User: A histidine sits near one end of a largely hydrophobic helical face on SdaR, the sugar diacid utilization regulator of Enterobacterales. How does this minibinder meet that face?

Target, possibly a single domain: MSVLRKHYLKGYTARQIVQRAMKIIPYSVNVMDEHGVIIASGEPSRLRQRHEGAILALKENRIVEIDSATANQLKGVRSGINLPISFHEQLIGVVGITGEPEEVRAYAELVKMAAELVIEHMVLIEPATVG

Starting binder: ERETLLALMRAAIRLVASLFADDDNDYILESVTISSLSESSVEFEIRFRPRGGDEDSDLAIRFRISADGSISAAAFAARRRR

Predicted complex (target, then binder):
């Protein structure tokens, strides 16, 4: 088993995904690790916090959507969508986007797909020289 | 609708290109080719050329975006033509 595969959605890569995505889409983006902890965010104050929507998505291996009506009934909960990121059927993290699920779903799918492509590419060519 | 599909396609191109072909990455964006466009879907390919290799394989990523919101992509190593 390769230990390298578990580490590809960390640090630099997660930050690049968030930074590049937020230049293109007008929504807040978060990336969480395999434990549901925020490792990259458009809101730096959220870094290293547990994200309950991500934890649920990982635990149940499914997309978790919370609309505004549901979020308004819960303390400290924002509307949004959380999508698990997989590599070779292993859950390696979560992409989260804040906003009304119907408005952000396609963008969330796009960011998840881009994250998975980057991770697949990193495994294919091995870690590149730090640039 | 078609306008939404084109907006998503443009977003995909910008995002994927910035992740693979920005100043700090190993690729150069070579082309984007639309292979199919209808009221219900768009299919396209982004092709990247390796920045440093003269005989390395290109990276090609093929996408399908459907009007129902589904998005799929697959990456391929593509050999450069002679």
């Amino acid at each position: 088993m390769s230990v390298l595969r578990k580490h590809y959605l960390k640090g630099y890569t997660a930050r690049q995904i968030v930074q590049r995505a937020m230049k293109i889409i007008p929504y807040s983006v978060n990336v969480m690790d395999e434990h549901g902890v925020i490792i990259a965010s458009g809101e730096p104050s959220r870094l290293r916090q547990r994200h309950e929507g991500a934890i649920l998505a990982l635990k149940e291996n499914r997309i978790v959507e919370i609309d505004s009506a549901t979020a308004n009934q819960l303390k400290g909960v924002r509307s949004g969508i959380n999508l698990p990121i997989s590599f070779h059927e292993q859950l390696i993290g979560v992409v989260g986007i804040t906003g009304e699920p119907e408005e952000v779903r396609a963008y969330a799918e796009l960011v998840k797909m881009a994250a998975e492509l980057v991770i697949e590419h990193m495994v294919l060519i091995e870690p590149a020289t730090v640039g | 609708e078609r306008e939404t599909l084109l907006a998503l396609m443009r977003a995909a191109i910008r995002l994927v290109a910035s992740l693979f072909a920005d100043d700090d990455n190993d690729y150069i964006l070579e082309s984007v080719t639309i292979s199919s466009l209808s009221e219900s879907s768009v299919e396209f390919e982004i092709r990247f050329r390796p920045r440093g290799g003269d005989e390395d394989s290109d990276l090609a990523i093929r996408f399908r975006i459907s009007a129902d919101g589904s998005i799929s992509a697959a990456a391929f190593a593509a050999r450069r033509r002679r």

Advisor: That histidine, H121, hydrogen-bonds to the binder's Y27 and touches its F20. The binder's first helix lies against target residues including I24, L110 and V118, with binder D22 forming a salt bridge to target R20 just beyond. Its strands cover the target's M113 and L117. Every structure and effect here comes from a computer model's assessment of the interface, not from measurement. Replacements are always in the binder, and the parent is the best design so far.

User: What happens with F20->V and F63->W?

Advisor: Predicted binding is sharply reduced. Binder F20 covers the target's L117, V118 and H121, whereas valine only grazes V118. On the third strand, tryptophan at 63 keeps target M113 but trades L117 for L110. The hydrogen bond to H121 also disappears. Both replacements withdraw from L117, so either could be responsible.

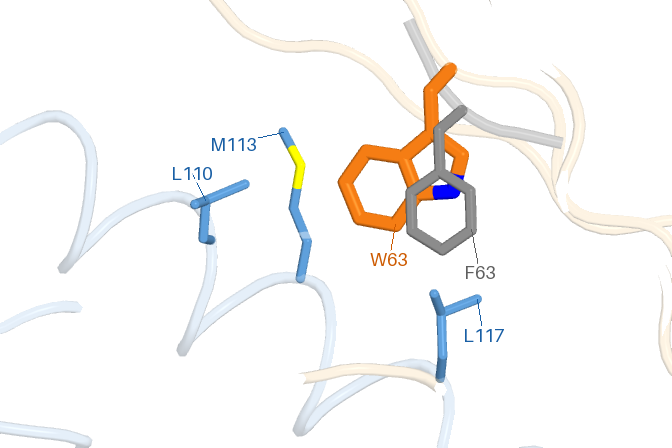
F63->W beside target L110, M113 and L117, with the old side chain gray, the new one orange and target residues blue. These views use one predicted model apiece and draw its polar contacts as dashes; the description keeps to bonds found in a majority of the models.

User: And R14->A with F63->I?

Advisor: This mutant scores above the start and becomes the parent. Alanine in the helix still touches target I24, so that contact needs no long, charged side chain. Isoleucine at 63 keeps target M113 and gives up L117. A compact side chain may fit better there, but the contacts do not explain the gain.

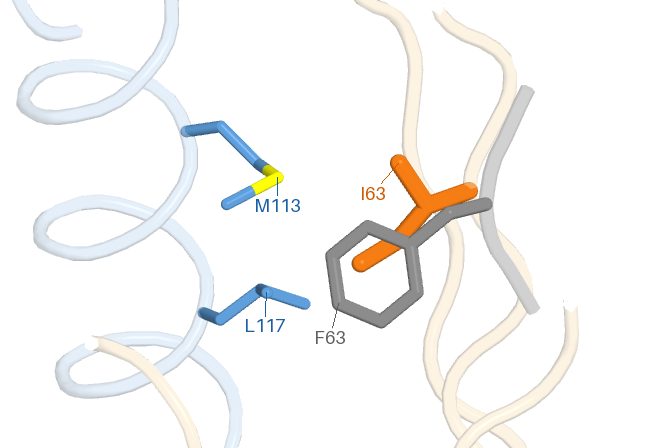
F63->I with target M113 and L117.

User: What about G69->D and A77->P, on the fourth strand?

Advisor: Predicted binding is improved, and both are carried forward. Glycine only brushes the target's A106 and E109, while aspartate rests against R105 and A106. A negative charge could suit the neighboring arginine, though no salt bridge appears. Proline gives up alanine's faint touch on target L124 and might instead stiffen the backbone. Their contributions cannot be separated.

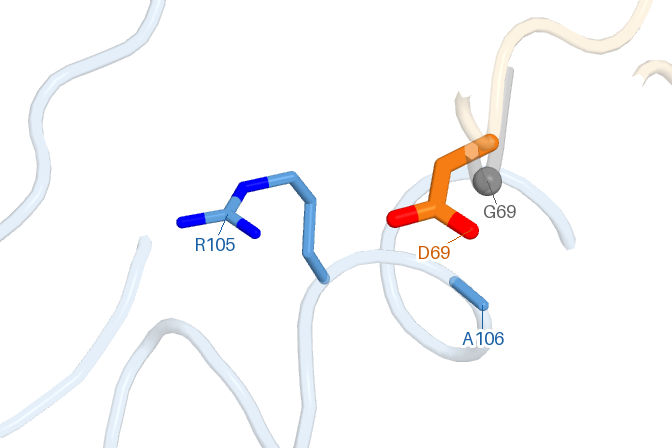
G69->D with target R105 and A106.

User: How does the mutant with A12->L and I61->F fare?

Advisor: It scores far below the parent. Leucine in the helix presses on target L110, which alanine merely skims, and phenylalanine on the third strand reaches target H121 as well as L117. Meanwhile, binder D69 loses its contacts and binder V16 leaves target M113. The added bulk may shift how the binder sits.

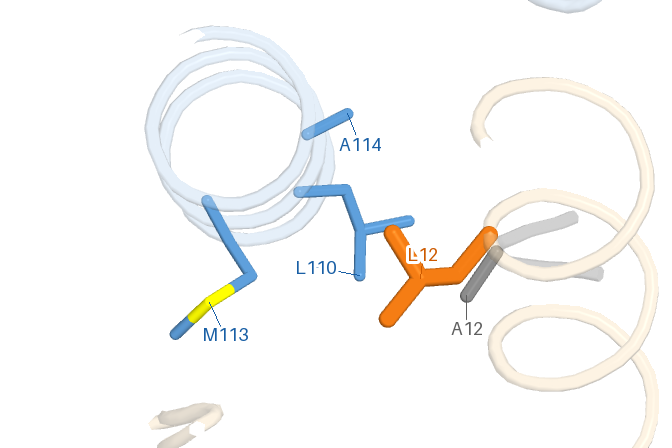
A12->L with target L110, M113 and A114.

User: What do F20->L and Y27->R do?

Advisor: They reduce predicted binding. Of the target residues under phenylalanine, leucine keeps only V118. On the first strand, tyrosine lies against target H121, but arginine hardly reaches it. Both rings leave the histidine together, and a flexible, charged chain is plausibly a poor substitute for a flat surface.

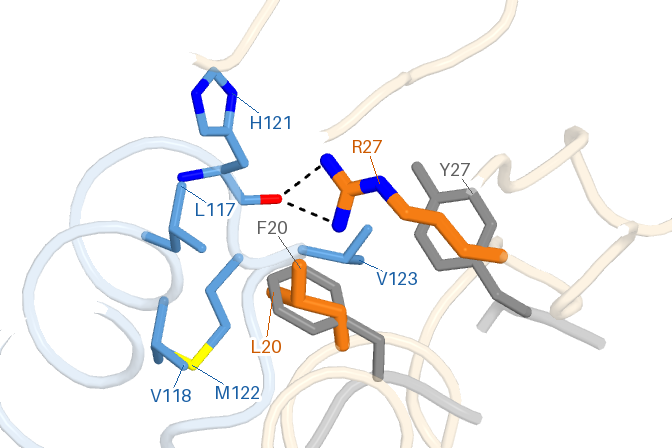
F20->L and Y27->R with target L117, V118, H121, M122 and V123.

User: How about A11->I with A75->I?

Advisor: Predicted binding is improved, making this the new parent. Both alanines sit almost out of reach of the target. Isoleucine at 11, in the helix, meets target Y107 and L110, while isoleucine at 75, on the fourth strand, meets L117, E120 and H121. Binder L59 and P77 also settle against target H121 and L124, respectively. The pair probably fills spare room at opposite ends of the site.

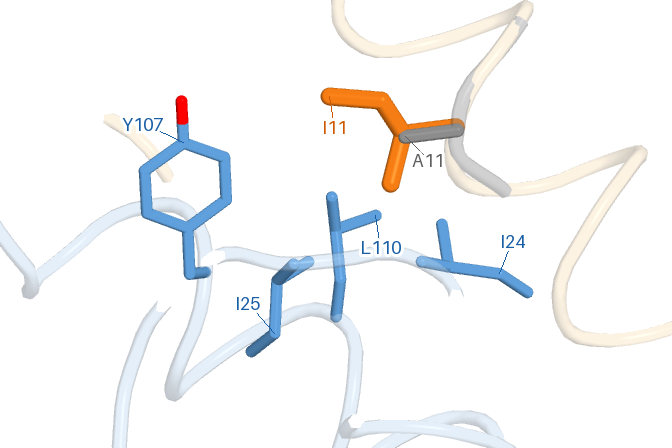
A11->I with target I24, I25, Y107 and L110.

User: What follows from A12->L with I75->R?

Advisor: The mutant scores below the parent. Leucine reaches the target's L110, M113 and A114. Arginine keeps target L117 and forms a salt bridge with E120, but loses isoleucine's contact with H121, and binder Y27 loses its hydrogen bond. The new charge pair evidently does not make up for the rest. Both mutants containing L12 fall behind, though neither isolates it.

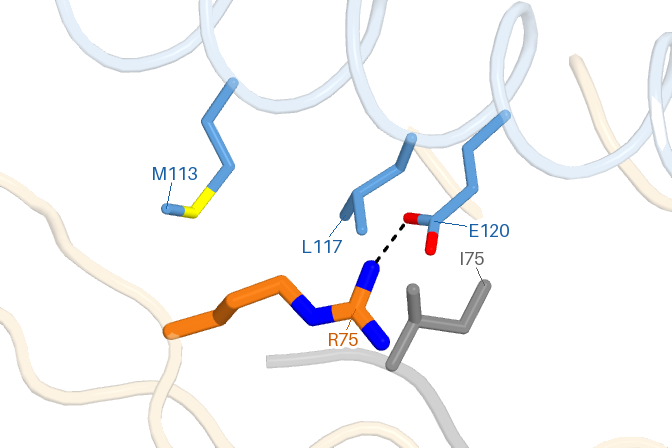
I75->R with target M113, L117 and E120, the old binder overlaid on the new pose.

User: And F20->L together with A74->S?

Advisor: Predicted binding is essentially unchanged, so the parent stays. Leucine loses target L117 but holds V118 and H121, while serine on the fourth strand grazes L117 just as alanine does. This points to Y27->R as the likelier cause of the earlier drop, although the present parent also has I75 beside the histidine.

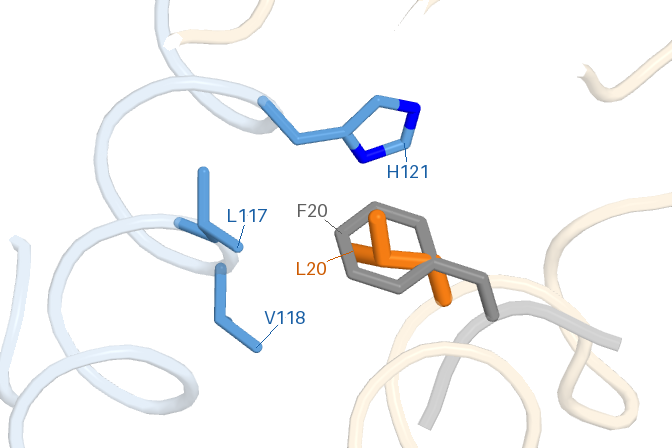
F20->L with target L117, V118 and H121.

User: What is the effect of I71->V and R79->K?

Advisor: The mutant scores about level with the parent and is not kept. Valine, on the fourth strand, retains isoleucine's contacts with target E109, L110 and M113, so the extra carbon seems dispensable. Position 79 lies in a loop, where neither side chain has a lasting hold on the target.

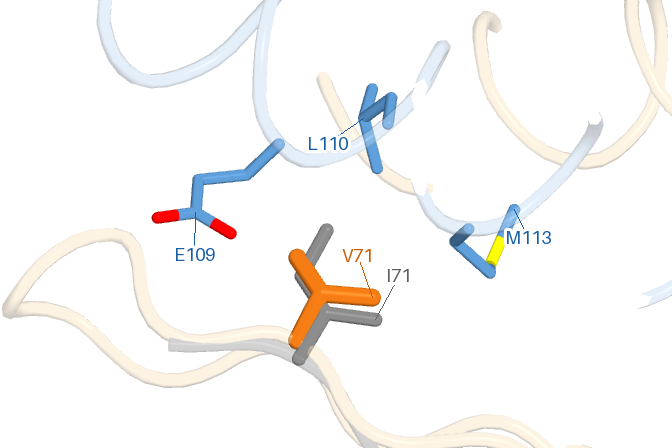
I71->V with target E109, L110 and M113.

User: What if F20->L and I71->V are combined?

Advisor: Again predicted binding is about unchanged, and the parent stands. Leucine gives up target L117 while keeping V118 and H121, and valine preserves its predecessor's contacts. Modest trimming appears tolerable at both positions when the side chains stay hydrophobic.

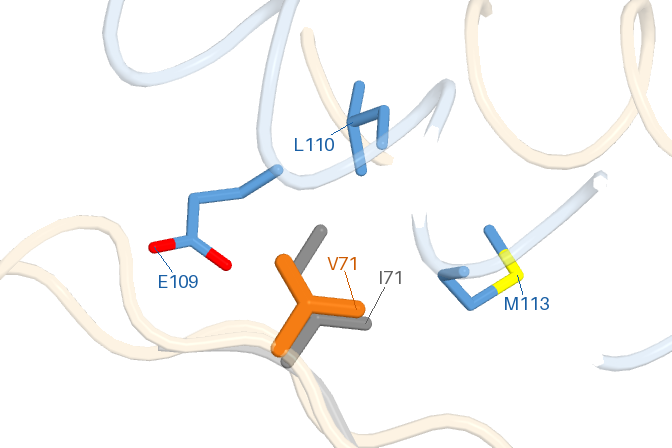
I71->V against target E109, L110 and M113.

User: What comes of T4->R and S66->R?

Advisor: They leave predicted binding much the same and are not adopted. Neither original residue engages the target steadily. Arginine at 4, early in the helix, just brushes target A106, and arginine at 66, on the third strand, finds no partner. The charges probably lie too far out to matter.

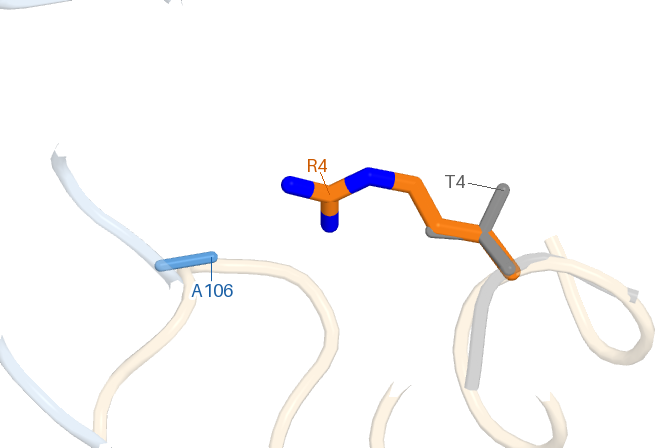
T4->R with target A106.

User: How do I11->T and I75->K compare with the parent?

Advisor: Together they score below it. Threonine still touches target Y107 and L110, but offers less nonpolar surface. Lysine keeps target E120 and H121 while losing L117, and H121 loses both its hydrogen bond to binder Y27 and its contact with binder L59. As with arginine, a positive charge at 75 may disturb this cluster, although threonine could share the blame.

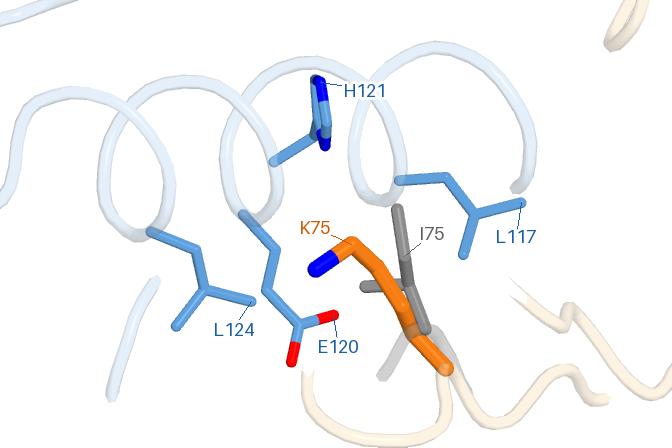
I75->K with target L117, E120, H121 and L124.

User: And F20->V with L59->S?

Advisor: Predicted binding is reduced. Valine touches target H121 but no longer L117 or V118. Serine, on the third strand, loses leucine's hold on H121, and the hydrogen bond from binder Y27 goes too. Both mutants with V20 score below their parents, suggesting that valine is too short, though it never appears alone.

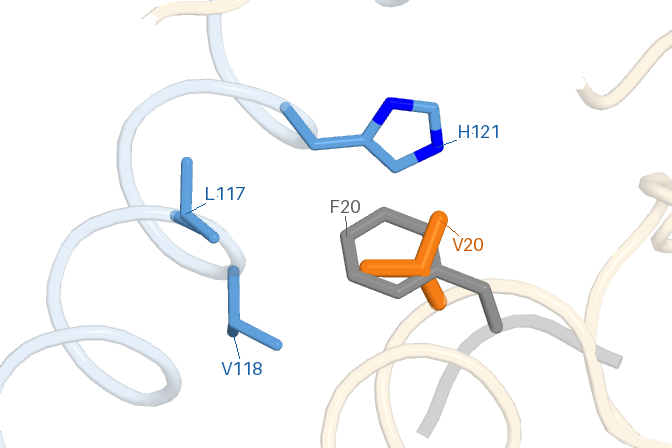
F20->V with target L117, V118 and H121.

User: What about I71->L and A73->E?

Advisor: This mutant falls far below the parent in predicted binding. Leucine only skims target E109, losing L110 and M113. Alanine at 73 nestles against target M113 and L117, whereas glutamate makes no stable contact. A larger, charged side chain facing that greasy patch could push the fourth strand away, though leucine's different branching may also matter.

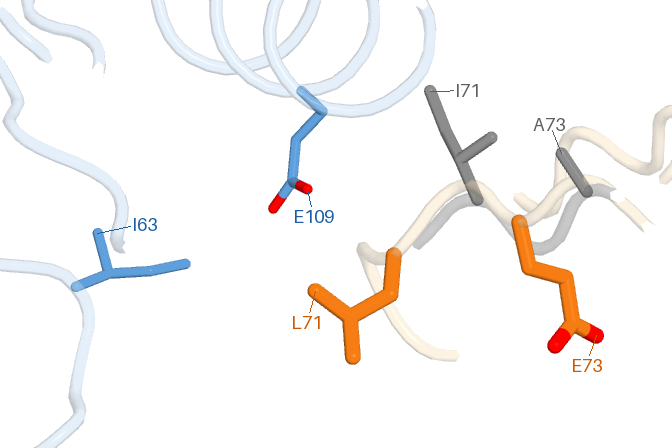
I71->L and A73->E with the target's I63 and E109, the old binder overlaid on the new pose.

User: What does L19->K do alongside I71->A?

Advisor: The pair reduces predicted binding. Binder L19, in the helix, lies against target R20 and V118. Lysine keeps V118 but brings a positive charge close to that arginine, and neighboring binder F20 slips off target L117 and V118. Alanine at 71 loses target L110, which valine retains. Repulsion and thinner packing are both plausible causes.

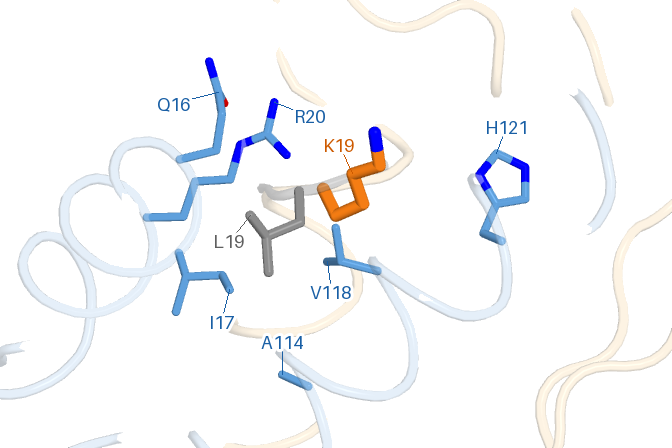
L19->K with target Q16, I17, R20, A114, V118 and H121.

User: And I11->L with A14->R?

Advisor: Predicted binding is effectively unchanged, so the parent remains. Leucine keeps target Y107 and L110 and adds I24, which position 14 touches as either alanine or arginine. Restoring arginine carries no evident cost here, hinting that F63->I drives the earlier gain, although L11 could mask a loss.

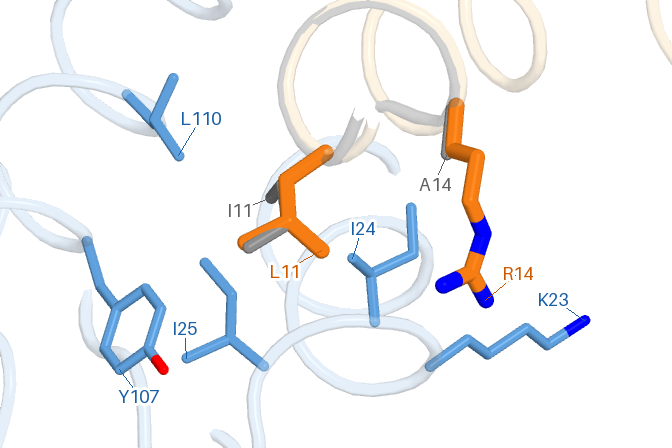
I11->L and A14->R with target K23, I24, I25, Y107 and L110.

User: Which design is best overall?

Advisor: The one carrying A11->I, R14->A, F63->I, G69->D, A75->I and A77->P. Its predicted binding is greatly improved over the start, and its interface is modelled with confidence.

Final binder: ERETLLALMRIAIALVASLFADDDNDYILESVTISSLSESSVEFEIRFRPRGGDEDSDLAIRIRISADDSISAAIFPARRRR

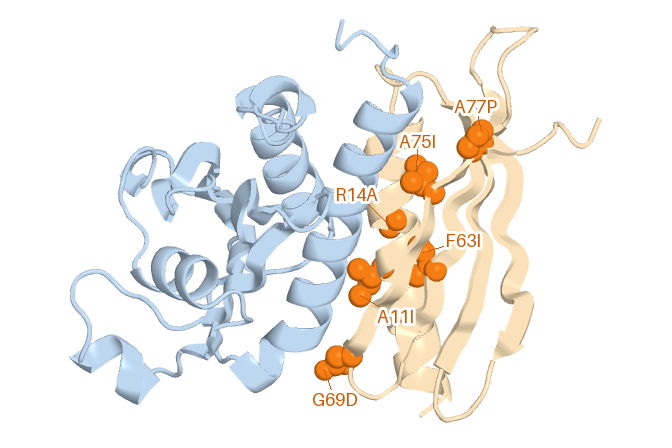
The final complex, with the target pale blue, the binder pale orange and side chains differing from the start as orange spheres.

User: So what does this target want from a binder?

Advisor: The predictions favor well-fitted hydrophobic side chains along the target face from Y107 to H121. In the binder's helix, that means isoleucine or leucine at 11 against target Y107 and L110, leucines at 15 and 19 toward target I24 and V118, and phenylalanine or leucine at 20. On the strands, they favor isoleucine at 61 and 63, isoleucine or valine at 71 and a small alanine at 73, covering target L110, M113 and L117. Target H121 is best enclosed by binder Y27, L59 and I75, with the tyrosine's hydrogen bond intact. Acidic binder residues fit at the rim, with D22 pairing with target R20 and D69 beside target A106.

Judging from paired replacements, the things to avoid are extra bulk at binder positions 12, 61 and 63, valine at 20, alanine at 71, and charges at 19, 27, 73 and 75, even when a charge offers a new salt bridge.